# A nanobody against an S4 domain protein, one side chain at a time

The starting design is a 122-residue nanobody that lies across the strands and a helix of its target, an RNA-binding S4 domain-containing protein from Desulfobulbaceae. Every structure and binding outcome here comes from a prediction model, not from an experiment.

Target sequence: MQQENHRLVTITTSYIELDKLLKRENMVASGGEARFLISQGTALVNGSKEIRKRRKLYPGDTVDFDGVTLHITTSSSCSAQKGLVEQED

Starting nanobody: QVQLQESGGGLVQPGGSLRLSCSASGSFRIVLIMGWYRQALGKQRELVANILLDGIIKYIDSVKGRFTISRDNAKNMVYLQMNSLKPEDTAVYFCNALVLLLGTDGLLEVYWGQGTQVTVSS

Predicted structure:
């Protein structure tokens, strides 16, 4: 289960920067570690290696890092998911 | 399990149009994100477009204005209308879905279709 881990990451702003995303999701110990590992090419954004530490990520973007795939979403997407599930049940 | 089935690929001339379709079937609670990726010969698979359950859409810059993604949530279908096709759009196009599986633990899984070839020949 954990080895093909997918996470939904809900943002309340229009975007989140890659280094801040990794820190927020506890995938690195510090912003400095995030920026270093990003510069080494360890993160993929939408399937492509990303070395820009401040890369903006929007709803619908994906990030692969450290065996986890982060899917950027909004709170409105989470609310729609809940509504559809309740209708189907 | 979940199966994704693509259709609509083919051979077209530059400037032409194609419409890709993909259906999700099988055992799942809901399909959260549907999208299209493509892989050209000798290159890595790249995102083309994603569409979220609430209709939020992400395109990569190279297709913006030419491609349109849409989904039918009731049928679990996703479509990609590709207009003004260029030789650089030549690739295998893969349907992709992030699915919430049945069960109480909220398992998320990504599924891929087998791919459909799009060839834009000059």
């Amino acid at each position: 289960m954990q080895q093909e881990n997918h996470r939904l990451v809900t943002i309340t702003t229009s975007y989140i920067e890659l280094d801040k995303l990794l820190k927020r999701e506890n995938m690195v110990a510090s912003g400095g570690e995030a920026r270093f590992l990003i510069s080494q090419g360890t993160a993929l954004v939408n399937g492509s290696k990303e070395i820009r530490k401040r890369r903006k990520l929007y709803p619908g973007d994906t990030v692969d890092f450290d065996g986890v795939t982060l899917h950027i979403t909004t709170s409105s997407s989470c609310s729609a998911q809940k509504g559809l599930v309740e209708q189907e049940d | 399990q979940v199966q994704l089935q693509e259709s609509g690929g083919g051979l077209v001339q530059p400037g032409g149009s194609l419409r890709l379709s993909c259906s999700a079937s099988g055992s799942f609670r809901i399909v959260l994100i549907m999208g299209w990726y493509r892989q050209a010969l000798g290159k890595q698979r790249e995102l083309v477009a994603n569409i979220l359950l609430d209709g939020i859409i992400k395109y990569i810059d190279s297709v913006k204005g030419r491609f349109t993604i849409s989904r039918d949530n009731a049928k679990n279908m996703v479509y990609l209308q590709m207009n003004s096709l260029k030789p650089e759009d030549t690739a295998v196009y893969f349907c992709n879905a992030l699915v919430l599986l049945l069960g109480t633990d909220g398992l998320l899984e990504v599924y891929w279709g087998q791919g459909t070839q799009v060839t834009v020949s000059s």

Residues are numbered sequentially along each chain, without an antibody numbering scheme. The nanobody's CDR1 rests on the target's helix around Gln81, Leu84 and Val85. CDR2 stretches from that helix to the target's Gly60 and Asp61, while CDR3 covers strand residues His6, Leu8 and His71. In the framework, Leu47 makes a backbone hydrogen bond with the target's Asn46. Each mutant is built on the running best and compared with it.

## The far end of CDR3

The first mutant combines E109P and V110S. The binder's Glu109 grazes the target's Glu4 and His6, and Val110 packs against that histidine. If both mutations were made, binding would probably be severely compromised. The model finds no reliable placement for the nanobody, and the pair is dropped. Proline restricts the backbone and removes an amide hydrogen, which could distort CDR3, but this mutant cannot separate the two changes.

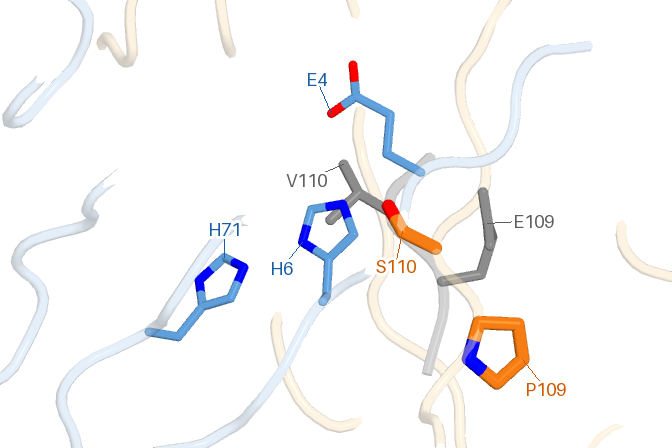
E109P and V110S near the target's Glu4, His6 and His71, with old side chains in gray, new ones in orange and target residues in blue. Dashes in these pictures mark polar contacts in a single prediction; the description keeps to bonds found in a majority of the models.

## CDR2 against the strands

L52F puts an aromatic ring in place of the leucine that rests on the target's Thr73. It leaves the nanobody a far weaker predicted binder, with no dependable docking, so leucine stays. The space here may be too tight for a broad, rigid ring.

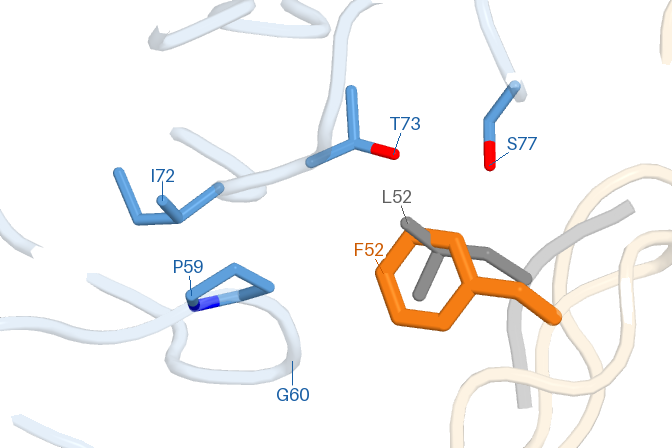
L52F beside the target's Pro59, Gly60 and Thr73.

Nearby, N50H replaces an asparagine that hydrogen-bonds to the backbone of the target's Gly60. Per the model, this probably impairs recognition badly. The complex becomes uncertain, and asparagine is retained. Histidine can donate a hydrogen bond too, but a backbone partner has little freedom to adjust, and the ring may present its donor in an unsuitable position.

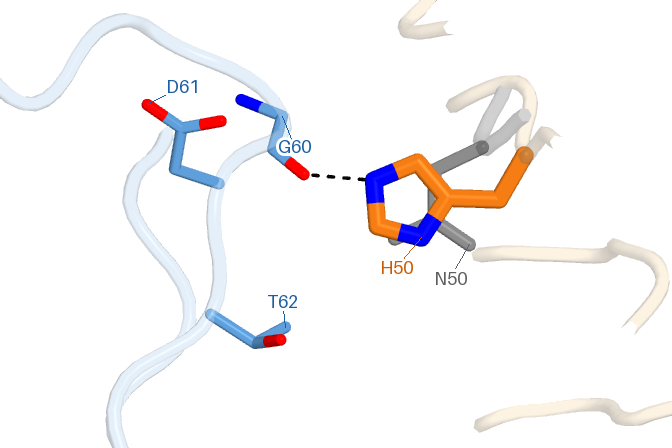
N50H with the target's Gly60, Asp61 and Thr62.

## Along CDR3

L107V shortens a side chain that has no lasting contact with the target. After this mutation, the nanobody is predicted to hold on about as tightly as the running best does. Valine makes no regular contact either, and neighboring Leu108 slips off the target's His6. Position 107 seems to contribute little directly, and the mutation is not kept.

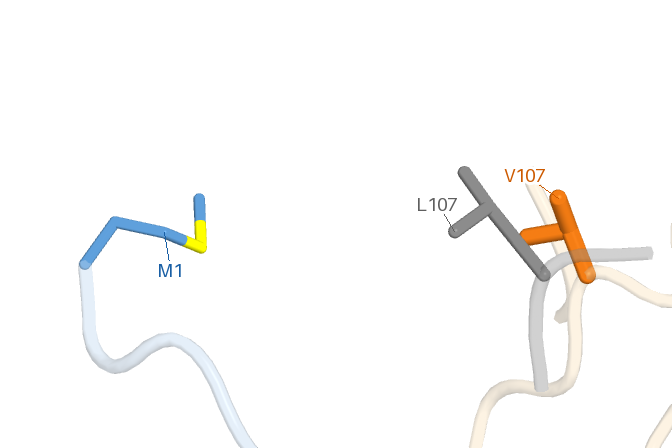
L107V and the target's Met1.

The next mutant pairs L98D with L100I. The binder's Leu98 lies against the target's His6 and His71, while Leu100 just brushes its Gln81. With both changes, binding would probably be greatly reduced. No convincing complex emerges, and both leucines remain. Burying a short, charged aspartate where leucine covers the histidine rings could be costly, although the isoleucine may share the blame.

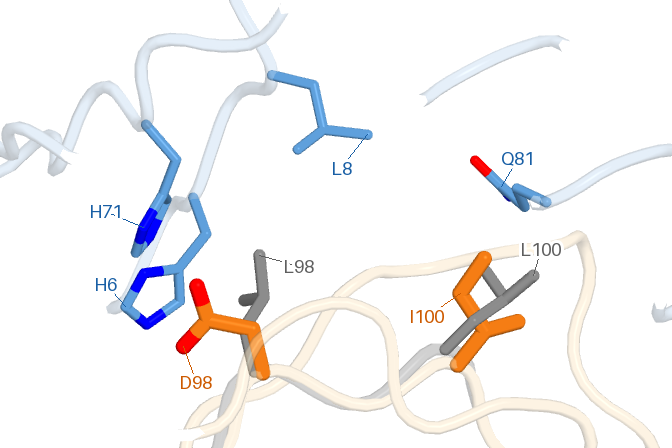
L98D and L100I overlaid on the earlier design's pose, with the target's His6, Leu8, His71 and Gln81.

## CDR2 at the start of the helix

D54H comes together with E109D. The binder's Asp54 sits against the target's Ser76 and Ser77, hydrogen-bonding to the former and to the backbone of the latter. Glu109 still only skims the target's Glu4 and His6. The pair leaves a much weaker binder in the prediction, without a settled orientation, and is discarded. Aspartate suits the start of a helix, where backbone amides lack partners, so its loss is a plausible cause, though it is not tested alone.

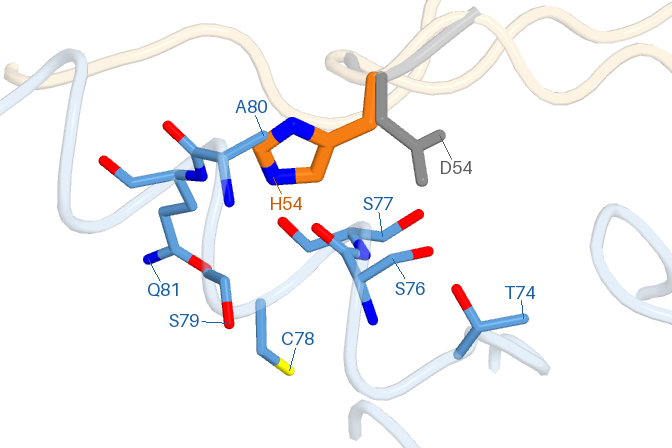
D54H overlaid on the earlier design's pose, near the target's Thr74, Ser76 and Ser77.

L52P revisits the leucine on the target's Thr73. The model suggests that it sharply impairs recognition. Again the nanobody cannot be placed reliably, and leucine stays. Proline offers less reach and may bend CDR2. Together with the phenylalanine result, this suggests that shape matters here and hydrophobicity alone is not enough.

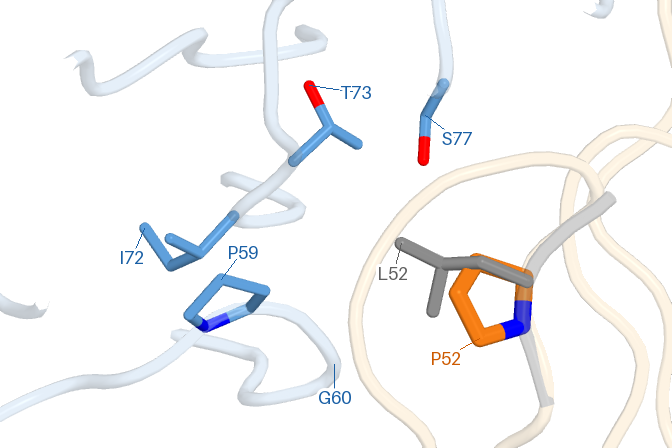
L52P overlaid on the earlier design's pose, beside the target's Pro59, Gly60 and Thr73.

## The rim of the interface

L107E and V110S make two hydrophobic CDR3 positions polar. Leu107 stands clear of the target, while Val110 leans on its His6. After these mutations, the nanobody is expected to grip more tightly than the running best does, and this mutant takes its place.

Ser110 still packs on the target's His6, and Glu107 stays free. Elsewhere, the binder's Arg29 gains the target's Leu84, and Leu100 settles on its Gln81, while Leu53 loses Gln81 and Asp54 loses Ser77. Polar groups may suit this edge, but neither mutation can claim the credit alone. Serine being tolerated here does make proline the likelier problem in the first mutant.

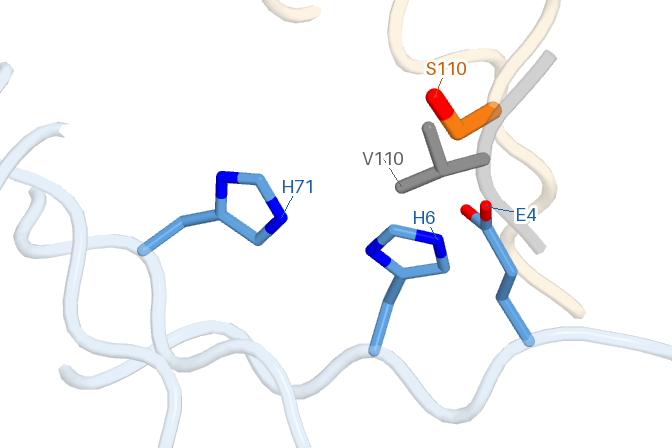
V110S with the target's Glu4, His6 and His71.

Back in CDR2, I56T changes a residue that packs on the target's loop residue Thr74. If it were made, binding would probably improve, so it joins the running best. Threonine keeps the Thr74 contact, while the binder's Leu52 eases away from the target's Thr73. No new hydrogen bond explains the gain. A smaller, more polar side chain with the same branching may simply sit better beside this loop.

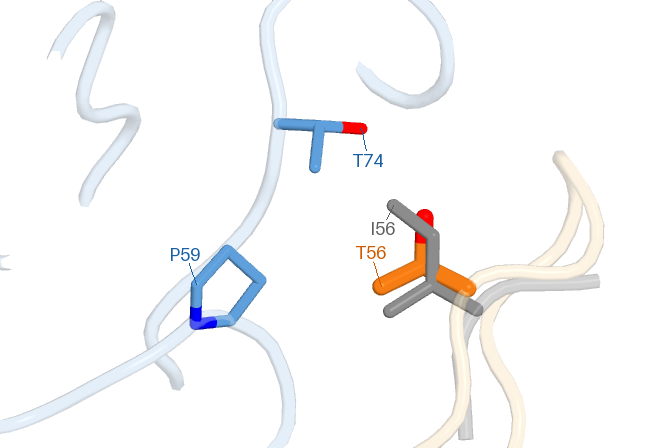
I56T next to the target's Pro59 and Thr74.

E109A trims a glutamate that now lightly touches the target's Gln3 and His6. It leaves an equally good predicted binder and is not adopted. Alanine packs against the target's Gln3, and the binder's Leu52 returns to Thr73, without any clear benefit. The charge at 109 appears dispensable.

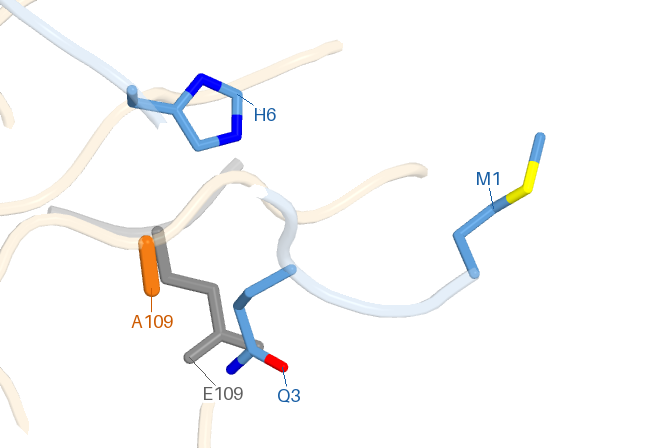
E109A near the target's Met1, Gln3 and His6.

The following mutant carries T56I and S110T, at the positions touching the target's Thr74 and His6 respectively. According to the model, the combination probably impairs recognition, and the running best stands. Ile56 keeps the Thr74 contact, and Thr110 stays on His6 while adding hydrogen bonds to it and to the target's Glu4. The binder's Leu52 regains Thr73, but Leu108 loses His6. Undoing the helpful I56T could account for the decline, so Thr110 is hard to judge. Extra hydrogen bonds clearly do not guarantee a better prediction.

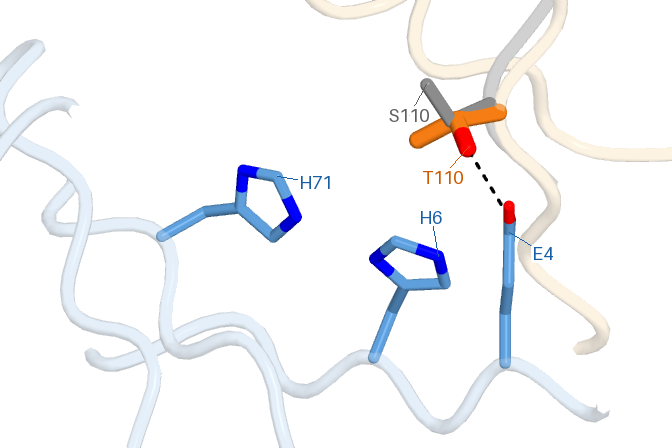
S110T with the target's Glu4, His6 and His71.

## CDR1 beside the helix

R29S removes a long, positive side chain that rests on the target's Leu84. Afterward, the modelled hold is about as tight as that of the running best. Serine has no persistent contact with the target, which suggests that the arginine's packing is worth little. The mutation is not carried forward.

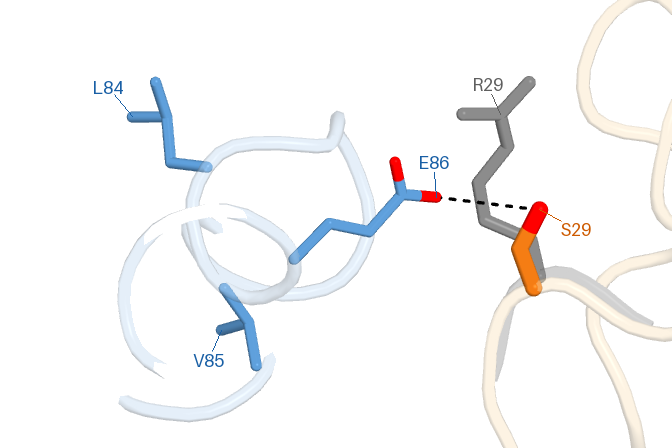
R29S near the target's Leu84, Val85 and Glu86.

## The histidine patch and the CDR2 contacts

L98V shortens the leucine spanning the target's His6 and His71. With this change, binding would probably be compromised, so leucine stays. Valine loses His6 and only grazes His71. Both side chains are hydrophobic, so the likely difference is reach: leucine extends one carbon farther toward the rings.

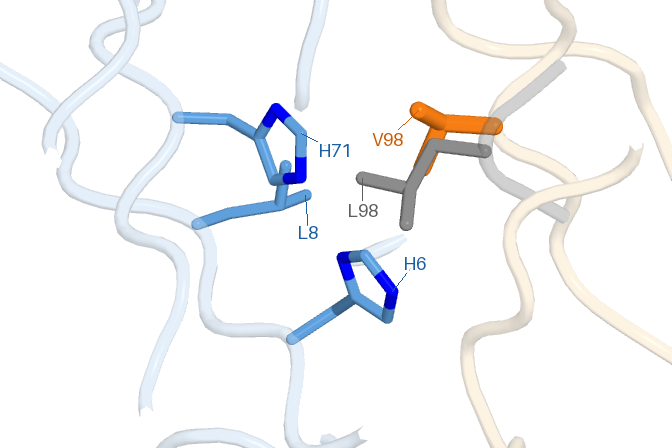
L98V facing the target's His6, Leu8 and His71.

D54N and L98Y are then tried together. In the running best, Asp54 hydrogen-bonds to the target's Thr74, Ser76 and Ser77, and Leu98 covers its His6 and His71. The pair leaves a far weaker predicted binder with no trustworthy placement, and neither change is kept. Asparagine gives up the charge and swaps an acceptor for a donor, while tyrosine may crowd the histidines. Either could be responsible.

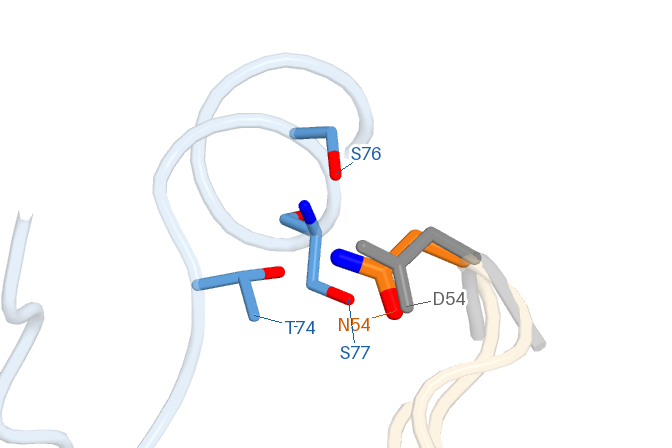
D54N overlaid on the earlier design's pose, with the target's Thr74, Ser76 and Ser77.

Another mutant combines L32M and L52R. The binder's Leu32 lightly touches the target's Leu8 and Gln81, and Leu52 sits loosely among its Pro59, Gly60, Ile72, Thr73, Thr74 and Ser77. Per the model, recognition probably suffers greatly. No well-defined complex forms, and the leucines stay. Arginine would bring bulk and charge into a pocket with no acidic lining, which fits the apparent selectivity of position 52, though methionine's part is unresolved.

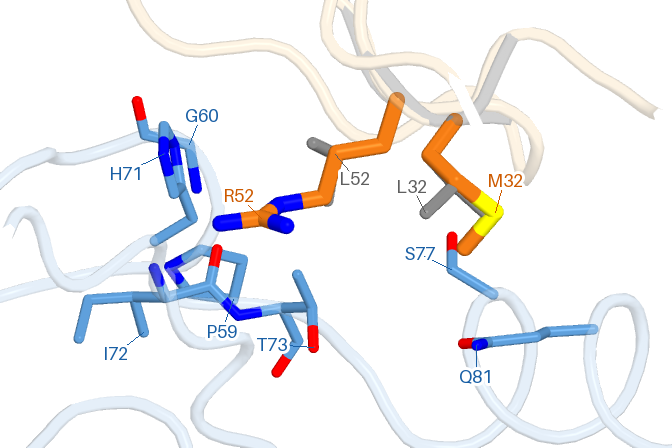
L32M and L52R overlaid on the earlier design's pose, with the target's Pro59, Gly60, Thr73 and Gln81.

## The flanks of CDR1 and CDR3

R29F exchanges the arginine on the target's Leu84 for an aromatic ring. After this mutation, the nanobody is predicted to hold the target more tightly than the running best does, and the change is kept. Phe29 itself makes no sustained contact. Instead, the binder's Leu52 packs on the target's Thr73, and Leu53 on its Ala80 and Gln81. Since serine also removes the charge without helping, the ring may act indirectly, perhaps by steadying the loops. The contacts do not settle the question.

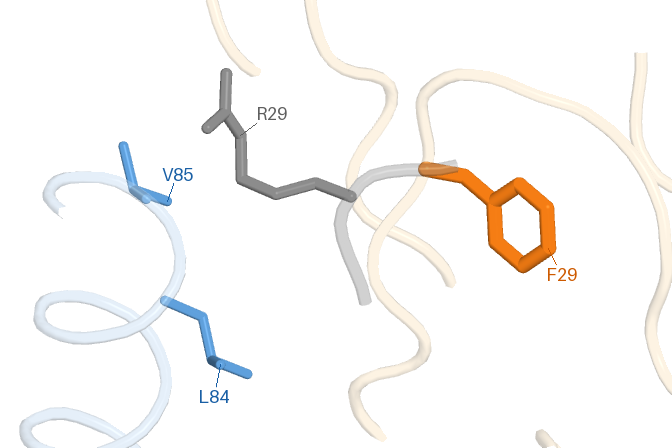
R29F beside the target's Leu84 and Val85.

E109A is tried on this new background, where Glu109 has no regular contact with the target. If it were made, binding would probably be unaffected. Alanine also stays out of contact, as expected of a peripheral position, and glutamate is retained.

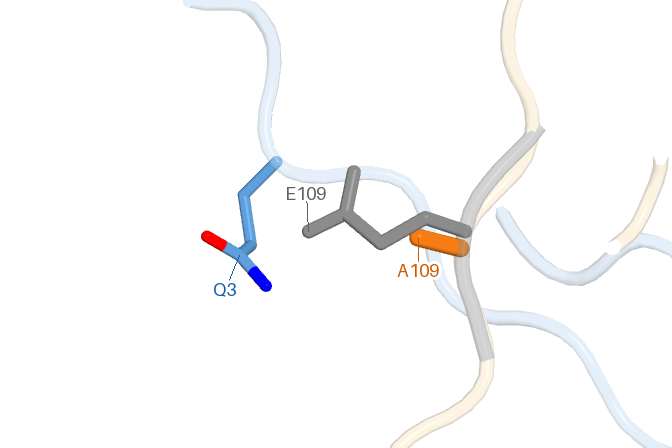
E109A and the target's Gln3.

## What this target wants

The best design overall carries R29F, I56T, L107E and V110S. Its predicted binding is far better than the starting design's, and the model is confident about its interface.

Final nanobody: QVQLQESGGGLVQPGGSLRLSCSASGSFFIVLIMGWYRQALGKQRELVANILLDGTIKYIDSVKGRFTISRDNAKNMVYLQMNSLKPEDTAVYFCNALVLLLGTDGELESYWGQGTQVTVSS

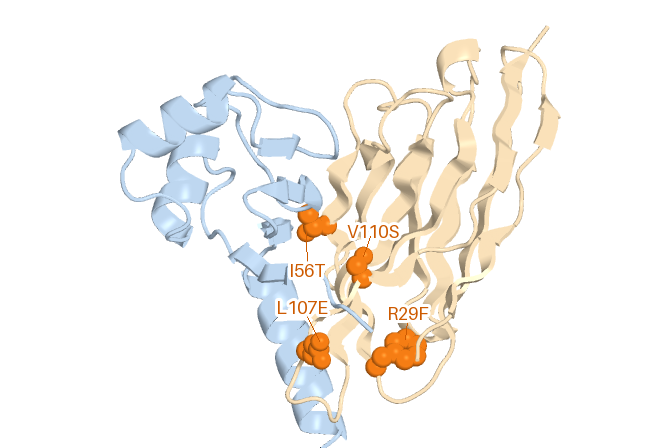
The final complex, with the target in pale blue, the nanobody in pale orange and side chains that differ from the start as orange spheres.

The predictions favor preserving CDR2 as a polar anchor with hydrophobic support. That means Asn50 for the backbone of the target's Gly60, Leu52 against its Pro59 and Thr73, and Asp54 for its Thr74, Ser76 and Ser77. The case for Asp54 rests on its contacts and on double mutants. The binder's Lys58 keeps its salt bridge to the target's Asp61, and Leu47 its backbone bond to Asn46, though neither is tested by mutation.

On the strands, the model favors leucine's reach at position 98 to span the target's His6 and His71, with the binder's Ile33 and Leu108 packing alongside. The target's helix, from Ala80 to Glu88, is met by aliphatic side chains at binder positions 30, 32, 53, 100 and 102, a pattern seen in the structure but not tested one residue at a time.

The predicted gains come from the margins: phenylalanine at 29, threonine at 56, and glutamate at 107 paired with serine at 110. The predictions argue against histidine at 50, phenylalanine or proline at 52, and shortening Leu98. With less certainty, they also disfavor arginine at 52, replacing Asp54, a charge or a large ring at 98, and proline at the otherwise tolerant position 109.